Student: The target is 5-hydroxyisourate hydrolase from Actinomycetes: MSAVTTHVLDAAQGAPAAGVAVRLETADGTPLADGTPAATGRTDDDGRCRDLGPDRLDAGDYRLTFDTGEYFDQQGTPTFYPQVSITFRIADPGQHHHVPLLLSPFAYSTYRGS

The starting design is an 84-residue minibinder: SNEREYEPYFNIAVGGVVYEPIRYSAPEDESLDLEVLKEALRRSGGVEPAEIPERDLRRILRIAREHLPVMLREIRREIREENQ

Predicted complex (target, then binder):
Amino acid sequence: MSAVTTHVLDAAQGAPAAGVAVRLETADGTPLADGTPAATGRTDDDGRCRDLGPDRLDAGDYRLTFDTGEYFDQQGTPTFYPQVSITFRIADPGQHHHVPLLLSPFAYSTYRGS
Amino acid sequence: SNEREYEPYFNIAVGGVVYEPIRYSAPEDESLDLEVLKEALRRSGGVEPAEIPERDLRRILRIAREHLPVMLREIRREIREENQ
Repeated sequence: MSAVTTHVLDAAQGAPAAGVAVRLETADGTPLADGTPAATGRTDDDGRCRDLGPDRLDAGDYRLTFDTGEYFDQQGTPTFYPQVSITFRIADPGQHHHVPLLLSPFAYSTYRGS
Repeated sequence: SNEREYEPYFNIAVGGVVYEPIRYSAPEDESLDLEVLKEALRRSGGVEPAEIPERDLRRILRIAREHLPVMLREIRREIREENQ
């Protein structure tokens, strides 16, 4: 299982947000633990991205970027955000990090569980 | 107590202004009203709620209320799946 997972939901429709491009990078632009500059994927029909980087990441700061503007453009829906980025910290590499995203055209939200 | 802690973060754009109402910290407290929103905004250290037009506060509240039921449903689903 990848160290970082996400789940993207369209809060305005109450449904998964499918087809959203997602990137995971270190916040400072150095390569990920597997040597790649970024892990990339696209959300499936359930709004999840299955393979988003290695199973283990070093402690440090990271950024998830979601191409939410493209998602709303495909629906013909105006949005304030061309993309959404969430910067987060991995303090304990042994923990799994779930970073969900809820969308509407003029808002986004996330939450972190214990 | 075996409560899970959830720290919702909202970013909401109203009238071309971005409001970052900060952590709504108690998913078991499912009510979000205008006074709870004002307190969350105050804790964020950003714009004072008294300086935000009430119409914009109500728009922010409406959007946050749109997100919360979806968020809580997904949190509850995650808890059920962990307990199987």

How does it sit?

Tutor: Its first strand pairs with the target's edge around Phe106 to Thr110. Its second helix lies alongside, with His67 nestled among target Ala11, Leu102 and Ser104 to Ser109. Every structure and binding effect here is computed rather than measured.

Student: Each round changes the best binder so far, our reference. Which way would I63S/R73V move binding?

Tutor: Sharply downward, in the prediction. In the second helix, Ile63 grazes target Ser104 and Ala107, and Arg73 grazes target Gly14. The variant has no reliable pose, which such light contacts hardly explain.

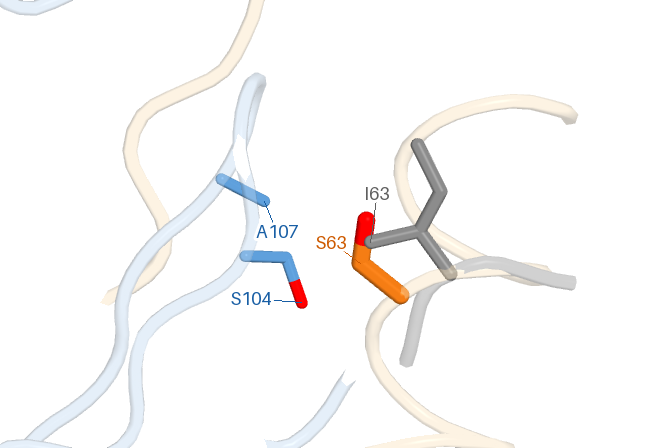
I63S near target Ser104 and Ala107, with old side chains gray, new ones orange and target residues blue. The close-ups each come from a single predicted structure, whose polar contacts are dashed; a bond that most other predictions lack is treated as absent in the text.

Student: Is the effect of E5Y/E7D/V36I/P69R on affinity positive, negative or null?

Tutor: Predicted positive, so this becomes the reference. Loop residue Tyr5 rests against target Arg112, which Glu5 only brushed; aromatic rings often suit arginine's flat tip. Asp7 barely reaches that arginine, and positions 36 and 69 stay clear of the target. Binder Glu78 gains a hydrogen bond to target Ser114's backbone. No single change can claim the credit.

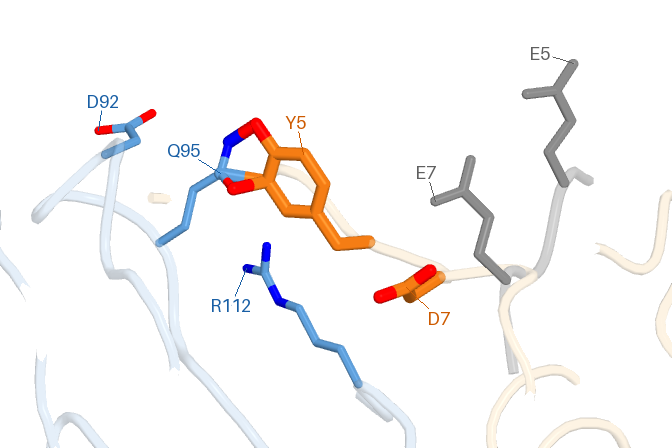
E5Y/E7D in overlay, with target Asp92, Gln95 and Arg112.

Student: I need a binder at least as good as the reference. Does I63H/E74W clear that bar?

Tutor: No, it is predicted to fall far short, without a dependable pose. Helix residue Glu74 lies against target Leu9, where tryptophan may be too bulky, though replacing Ile63 could also be responsible.

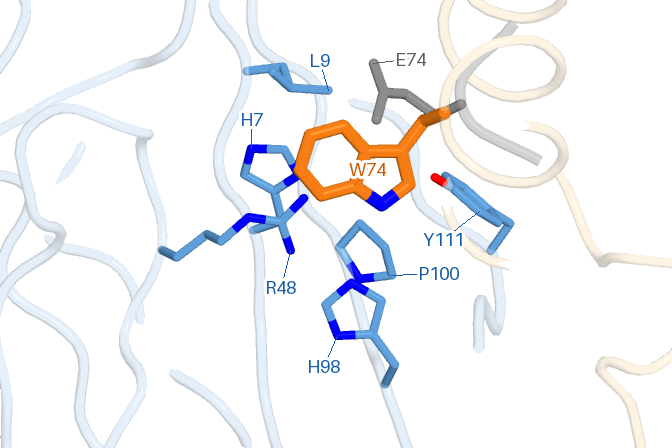
E74W in overlay, with target His7, Leu9 and Tyr111.

Student: Where would Y5R/E78M take binding?

Tutor: Far down in the model, and no clear pose emerges. Arginine replaces the ring beside target Arg112, possibly bringing repulsion, while methionine cannot reproduce Glu78's bond to target Ser114.

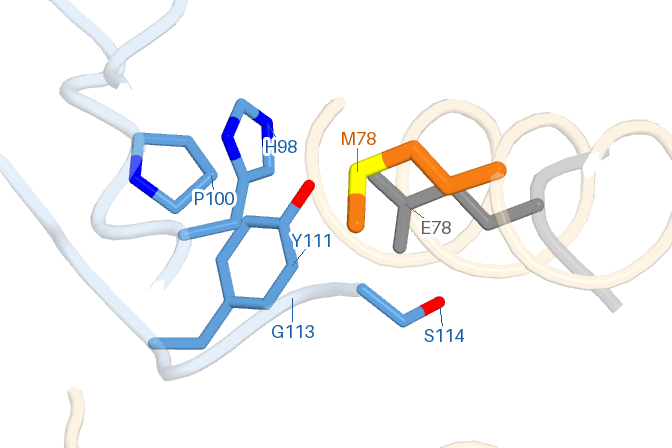
E78M in overlay, with target Tyr111, Gly113 and Ser114.

Student: What is the effect of I12V/E74K?

Tutor: Strongly negative, as computed, with the pose uncertain. Valine shortens strand residue Ile12, which rests on target Ser109 in this reference, and lysine reverses the charge beside target Leu9. Either could matter.

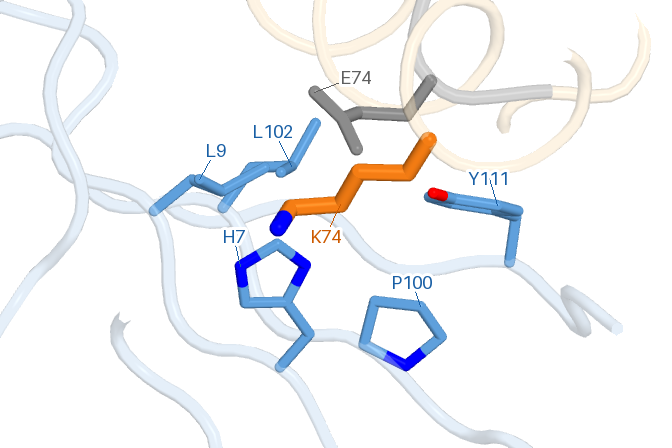
E74K in overlay, with target His7, Leu9 and Leu102.

Student: Does N11H/I12R measure up to the reference?

Tutor: No, it is predicted to be far weaker and cannot be placed reliably. Here Asn11 hydrogen-bonds to target Thr110's backbone, and Ile12 covers target Ser109. Larger side chains, one charged, may disturb the strand pairing.

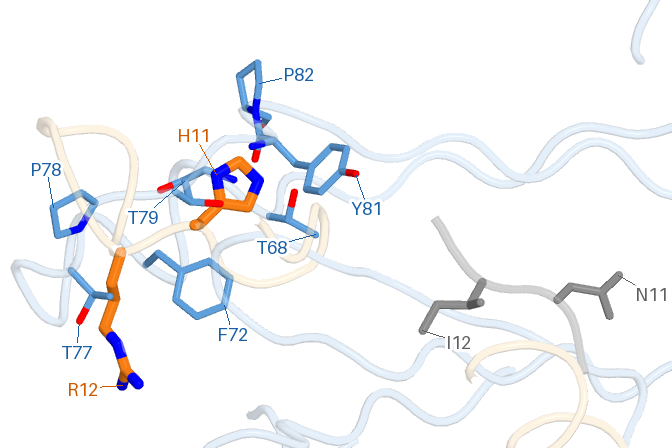
N11H/I12R in overlay, with target Phe72, Thr79 and Tyr81.

Student: In which direction would G15E/E78S shift binding?

Tutor: Steeply downward, by prediction, with no settled pose. The backbone of loop residue Gly15 bonds to target Tyr81 and Phe106, perhaps in a shape that suits glycine best. Serine is also probably too short for Glu78's link to target Ser114.

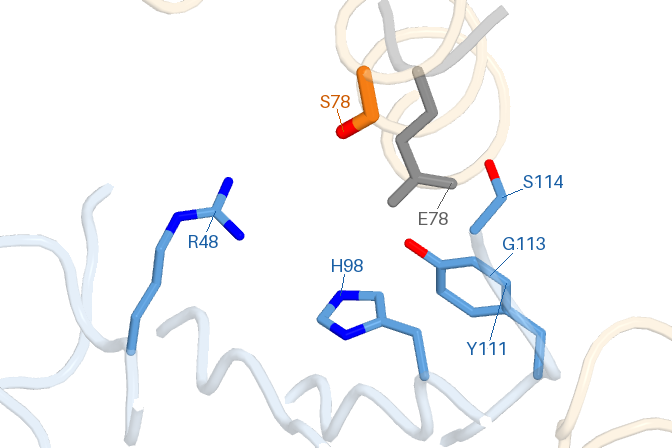
E78S in overlay, with target Tyr111, Gly113 and Ser114.

Student: Is P8L/E66Q positive, negative or null?

Tutor: Strongly positive in the prediction, and it becomes the reference. Pro8 made no steady contact, whereas Leu8 settles against target Ser109. Proline lacks a backbone NH, so removing it may regularize the strand. Helix residue Gln66, like the glutamate, only skims the target around Ala11. Binder Tyr5 gains backbone bonds to target Ser114 and Tyr6 meets target Gly113, while some helix contacts fade, including Glu78's bond to Ser114. The two changes remain unseparated.

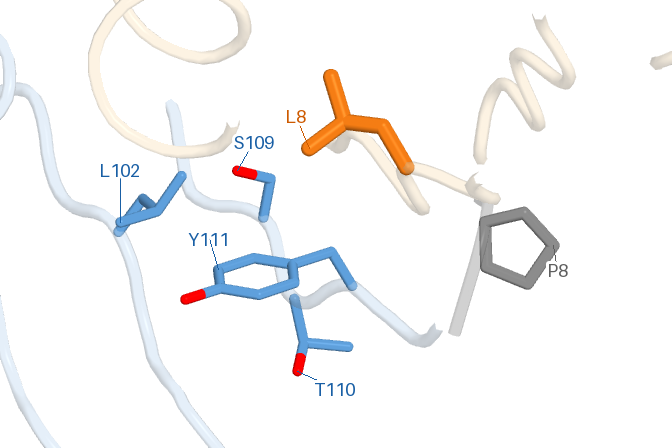
P8L in overlay, with target Ser109, Thr110 and Tyr111.

Student: Does G46V/L61Y clear the bar?

Tutor: No, its predicted binding is weaker. Neither the loop position nor the helix position touches the target steadily, before or after, so contacts offer no explanation. The binder's own fold may be strained.

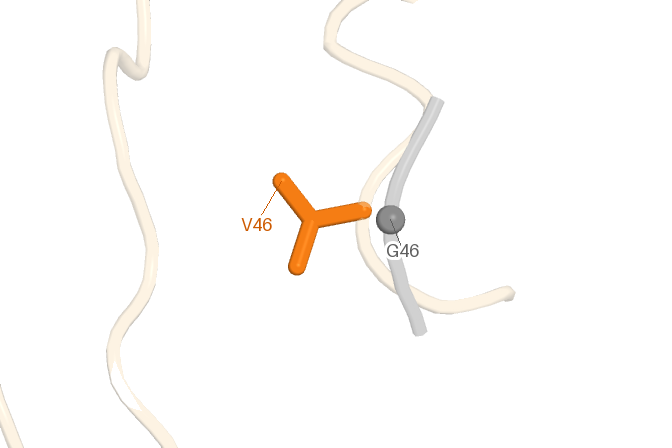
G46V, with no target residue nearby.

Student: Which way would L34Y/K38R move binding?

Tutor: Predicted binding stays about level, and the reference stands. Old and new side chains alike sit on the first helix, without steady target contact.

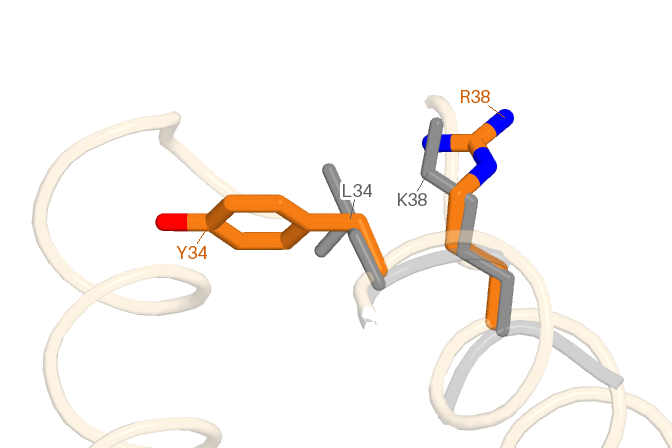
L34Y/K38R, with no target residue nearby.

Student: What effect does E3Y/P21I have?

Tutor: A positive one, as modelled, giving a new reference. Neither position, in the opening loop and second strand, contacts the target steadily before or after, so the benefit seems indirect. Binder Tyr6 gains target Tyr111, Tyr9 gains target Tyr108, and Asn11's backbone bonds to target Tyr81. Binder Leu8 and Phe10 lose their packing on target Ser109 and Ala107.

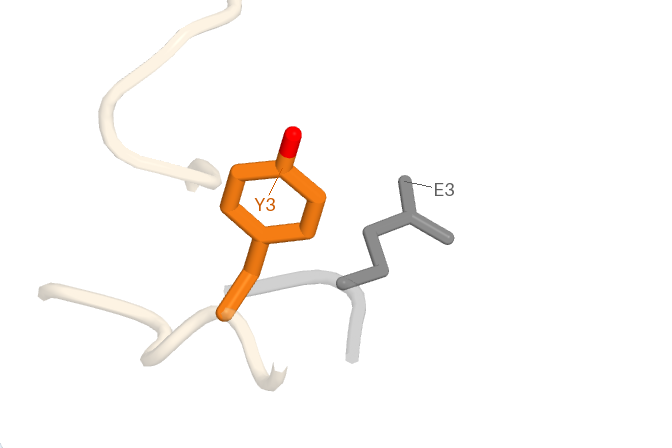
E3Y, with no target residue nearby.

Student: Is Y9W/A13L at least as good?

Tutor: No, it is predicted to be far worse. Both strand positions keep their backbone bonds, and Leu13 still meets target Phe80. But Trp9 trades target Tyr108 for Tyr111 and Arg112, while binder Tyr6 loses target Tyr111. The added bulk may unsettle the fit.

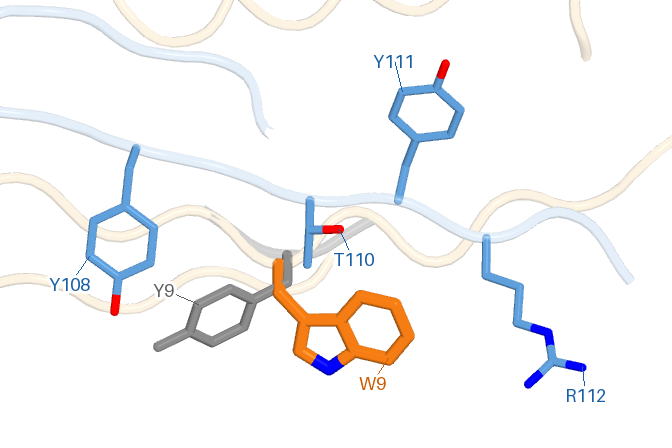
Y9W with target Tyr108, Thr110, Tyr111 and Arg112.

Student: Where would Y9W/N11A send binding?

Tutor: Far downward, in the model. Asn11 bonds to target Tyr81 and pairs with target Tyr108. Alanine, lacking the amide, loses both and pairs with target Thr110 instead, while Trp9 hardly touches the target. The strand appears to slip.

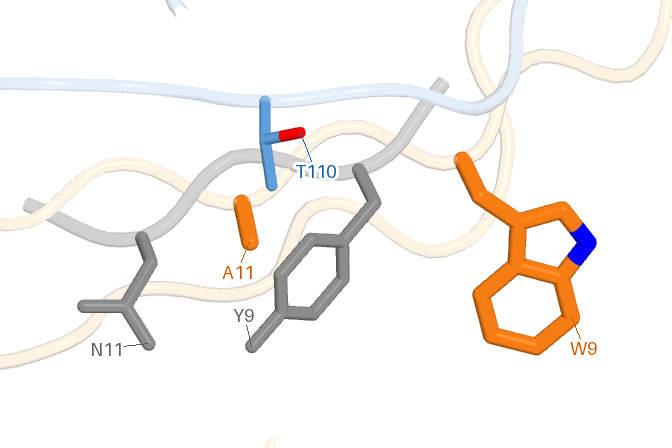
Y9W/N11A in overlay, with target Thr110.

Student: Is L8N/N11V/I12F/A13V positive, negative or null?

Tutor: Heavily negative by prediction, with no trustworthy pose. This rewrites the pairing strand, removing the amide that bonds to target Tyr81 and enlarging the residues against target Ala107 and Phe80. Blame cannot be apportioned.

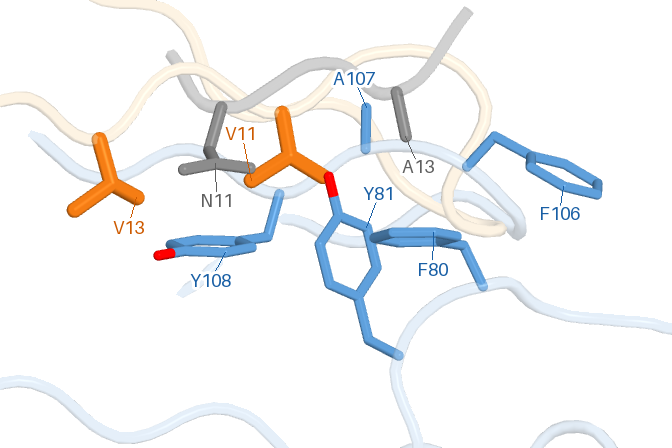
N11V/A13V in overlay, with target Phe80, Tyr81 and Tyr108.

Student: Does Y6Q/D7E hold up against the reference?

Tutor: No, computed binding falls far short. Tyr6 spreads over target Tyr111, Arg112 and Gly113, whereas glutamine finds no lasting contact. Glu7 also loses Asp7's backbone pairing with target Arg112. The ring may help hold this end of the strand down.

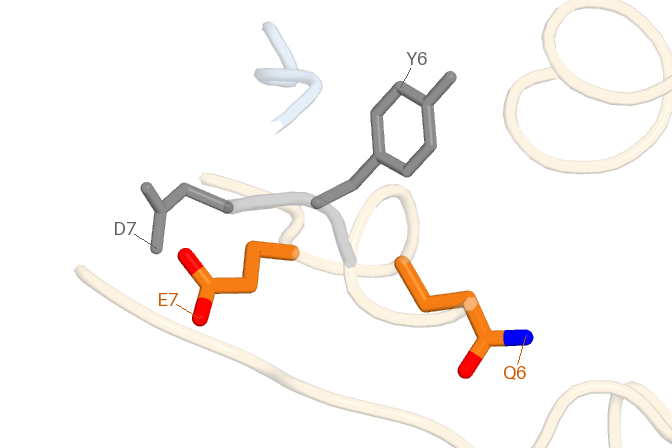
Y6Q/D7E in overlay, with no target residue nearby.

Student: Which way does M71L/E78W push binding?

Tutor: Sharply down, as predicted. Helix residues Met71 and Glu78 both lean on target Tyr111, the glutamate also hydrogen-bonding to it. Leucine turns to target Leu102 and tryptophan to target His98. Abandoning that tyrosine probably costs more than these contacts return.

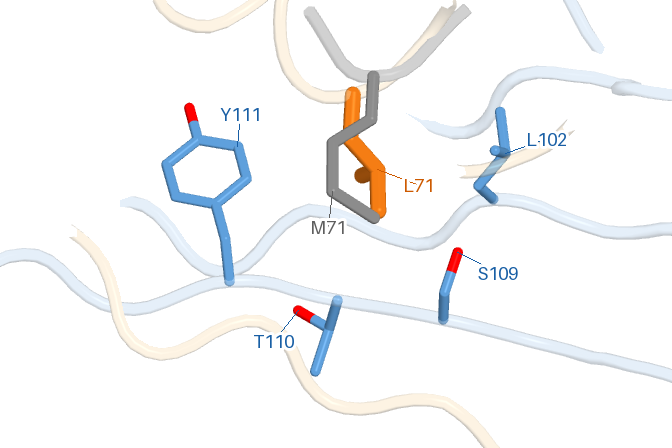
M71L with target Leu102, Ser109 and Tyr111.

Student: What is the effect of I12F/E74S?

Tutor: Negative, in the prediction. Phe12 keeps Ile12's contact with target Ala107, but short Ser74 barely reaches target Leu9, and binder Tyr6 loses target Tyr111 and Arg112. A new salt bridge from binder Arg77 to target Asp46 apparently does not compensate.

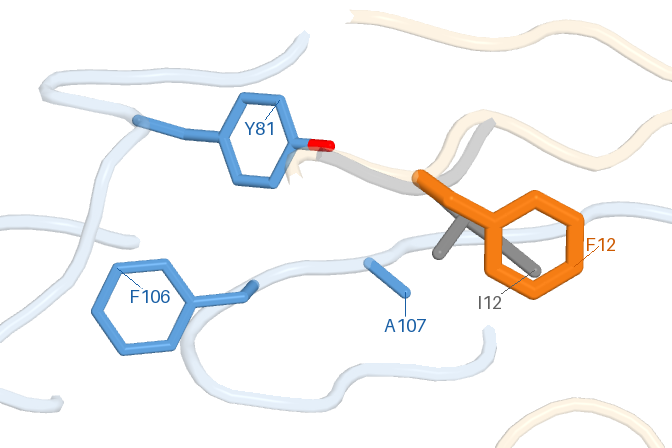
I12F with target Tyr81, Phe106 and Ala107.

Student: Does H67F/E78D clear the bar?

Tutor: No, it is predicted to miss by a wide margin. Phenylalanine fills the same pocket but cannot make histidine's hydrogen bonds to target Ser104 and Ser109. The shorter Asp78 loses target Tyr111. Both losses plausibly contribute.

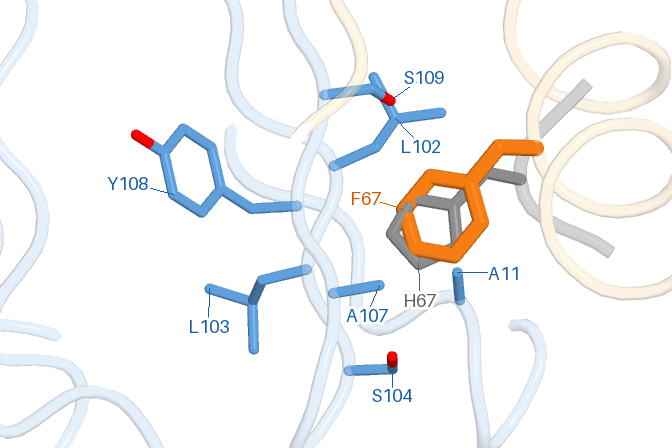
H67F with target Ala11, Leu102, Ser104 and Ser109.

Student: Which design comes out best overall?

Tutor: The one carrying E5Y/E7D/V36I/P69R, P8L/E66Q and E3Y/P21I. It has a confidently modelled interface and is predicted to bind far better than the start: SNYRYYDLYFNIAVGGVVYEIIRYSAPEDESLDLEILKEALRRSGGVEPAEIPERDLRRILRIARQHLRVMLREIRREIREENQ

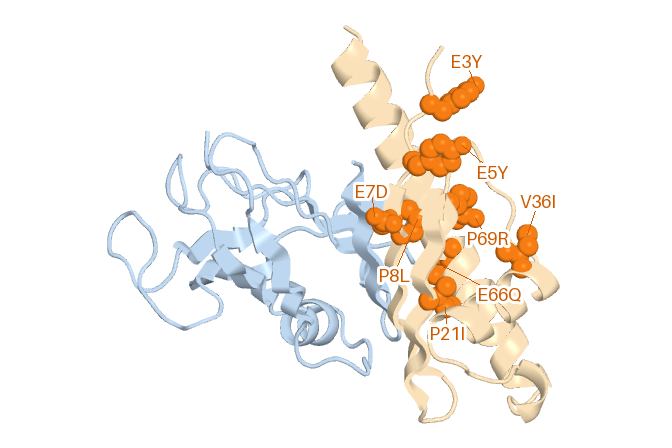
The whole final complex, with the target pale blue, the binder pale orange and side chains that differ from the start as orange spheres.

Student: So what does this target want from a binder?

Tutor: The predictions favor a strand paired along target Phe106 to Arg112, with no proline at binder position 8. It carries tyrosines at 6 and 9 for packing, Asn11 to bond with target Tyr81, Ile12 against target Ala107, and small Ala13 beside target Phe80.

On the helix, they favor His67 for its hydrogen-bonding ring, Val70 and Glu74 against target Leu9, and Met71, Ile75 and long, polar Glu78 around target Tyr111.

They argue against enlarging the strand's contact residues, removing those hydrogen-bonding groups, or replacing Ile63 despite its light contact. Since changes always come in groups, each single-position preference remains an inference.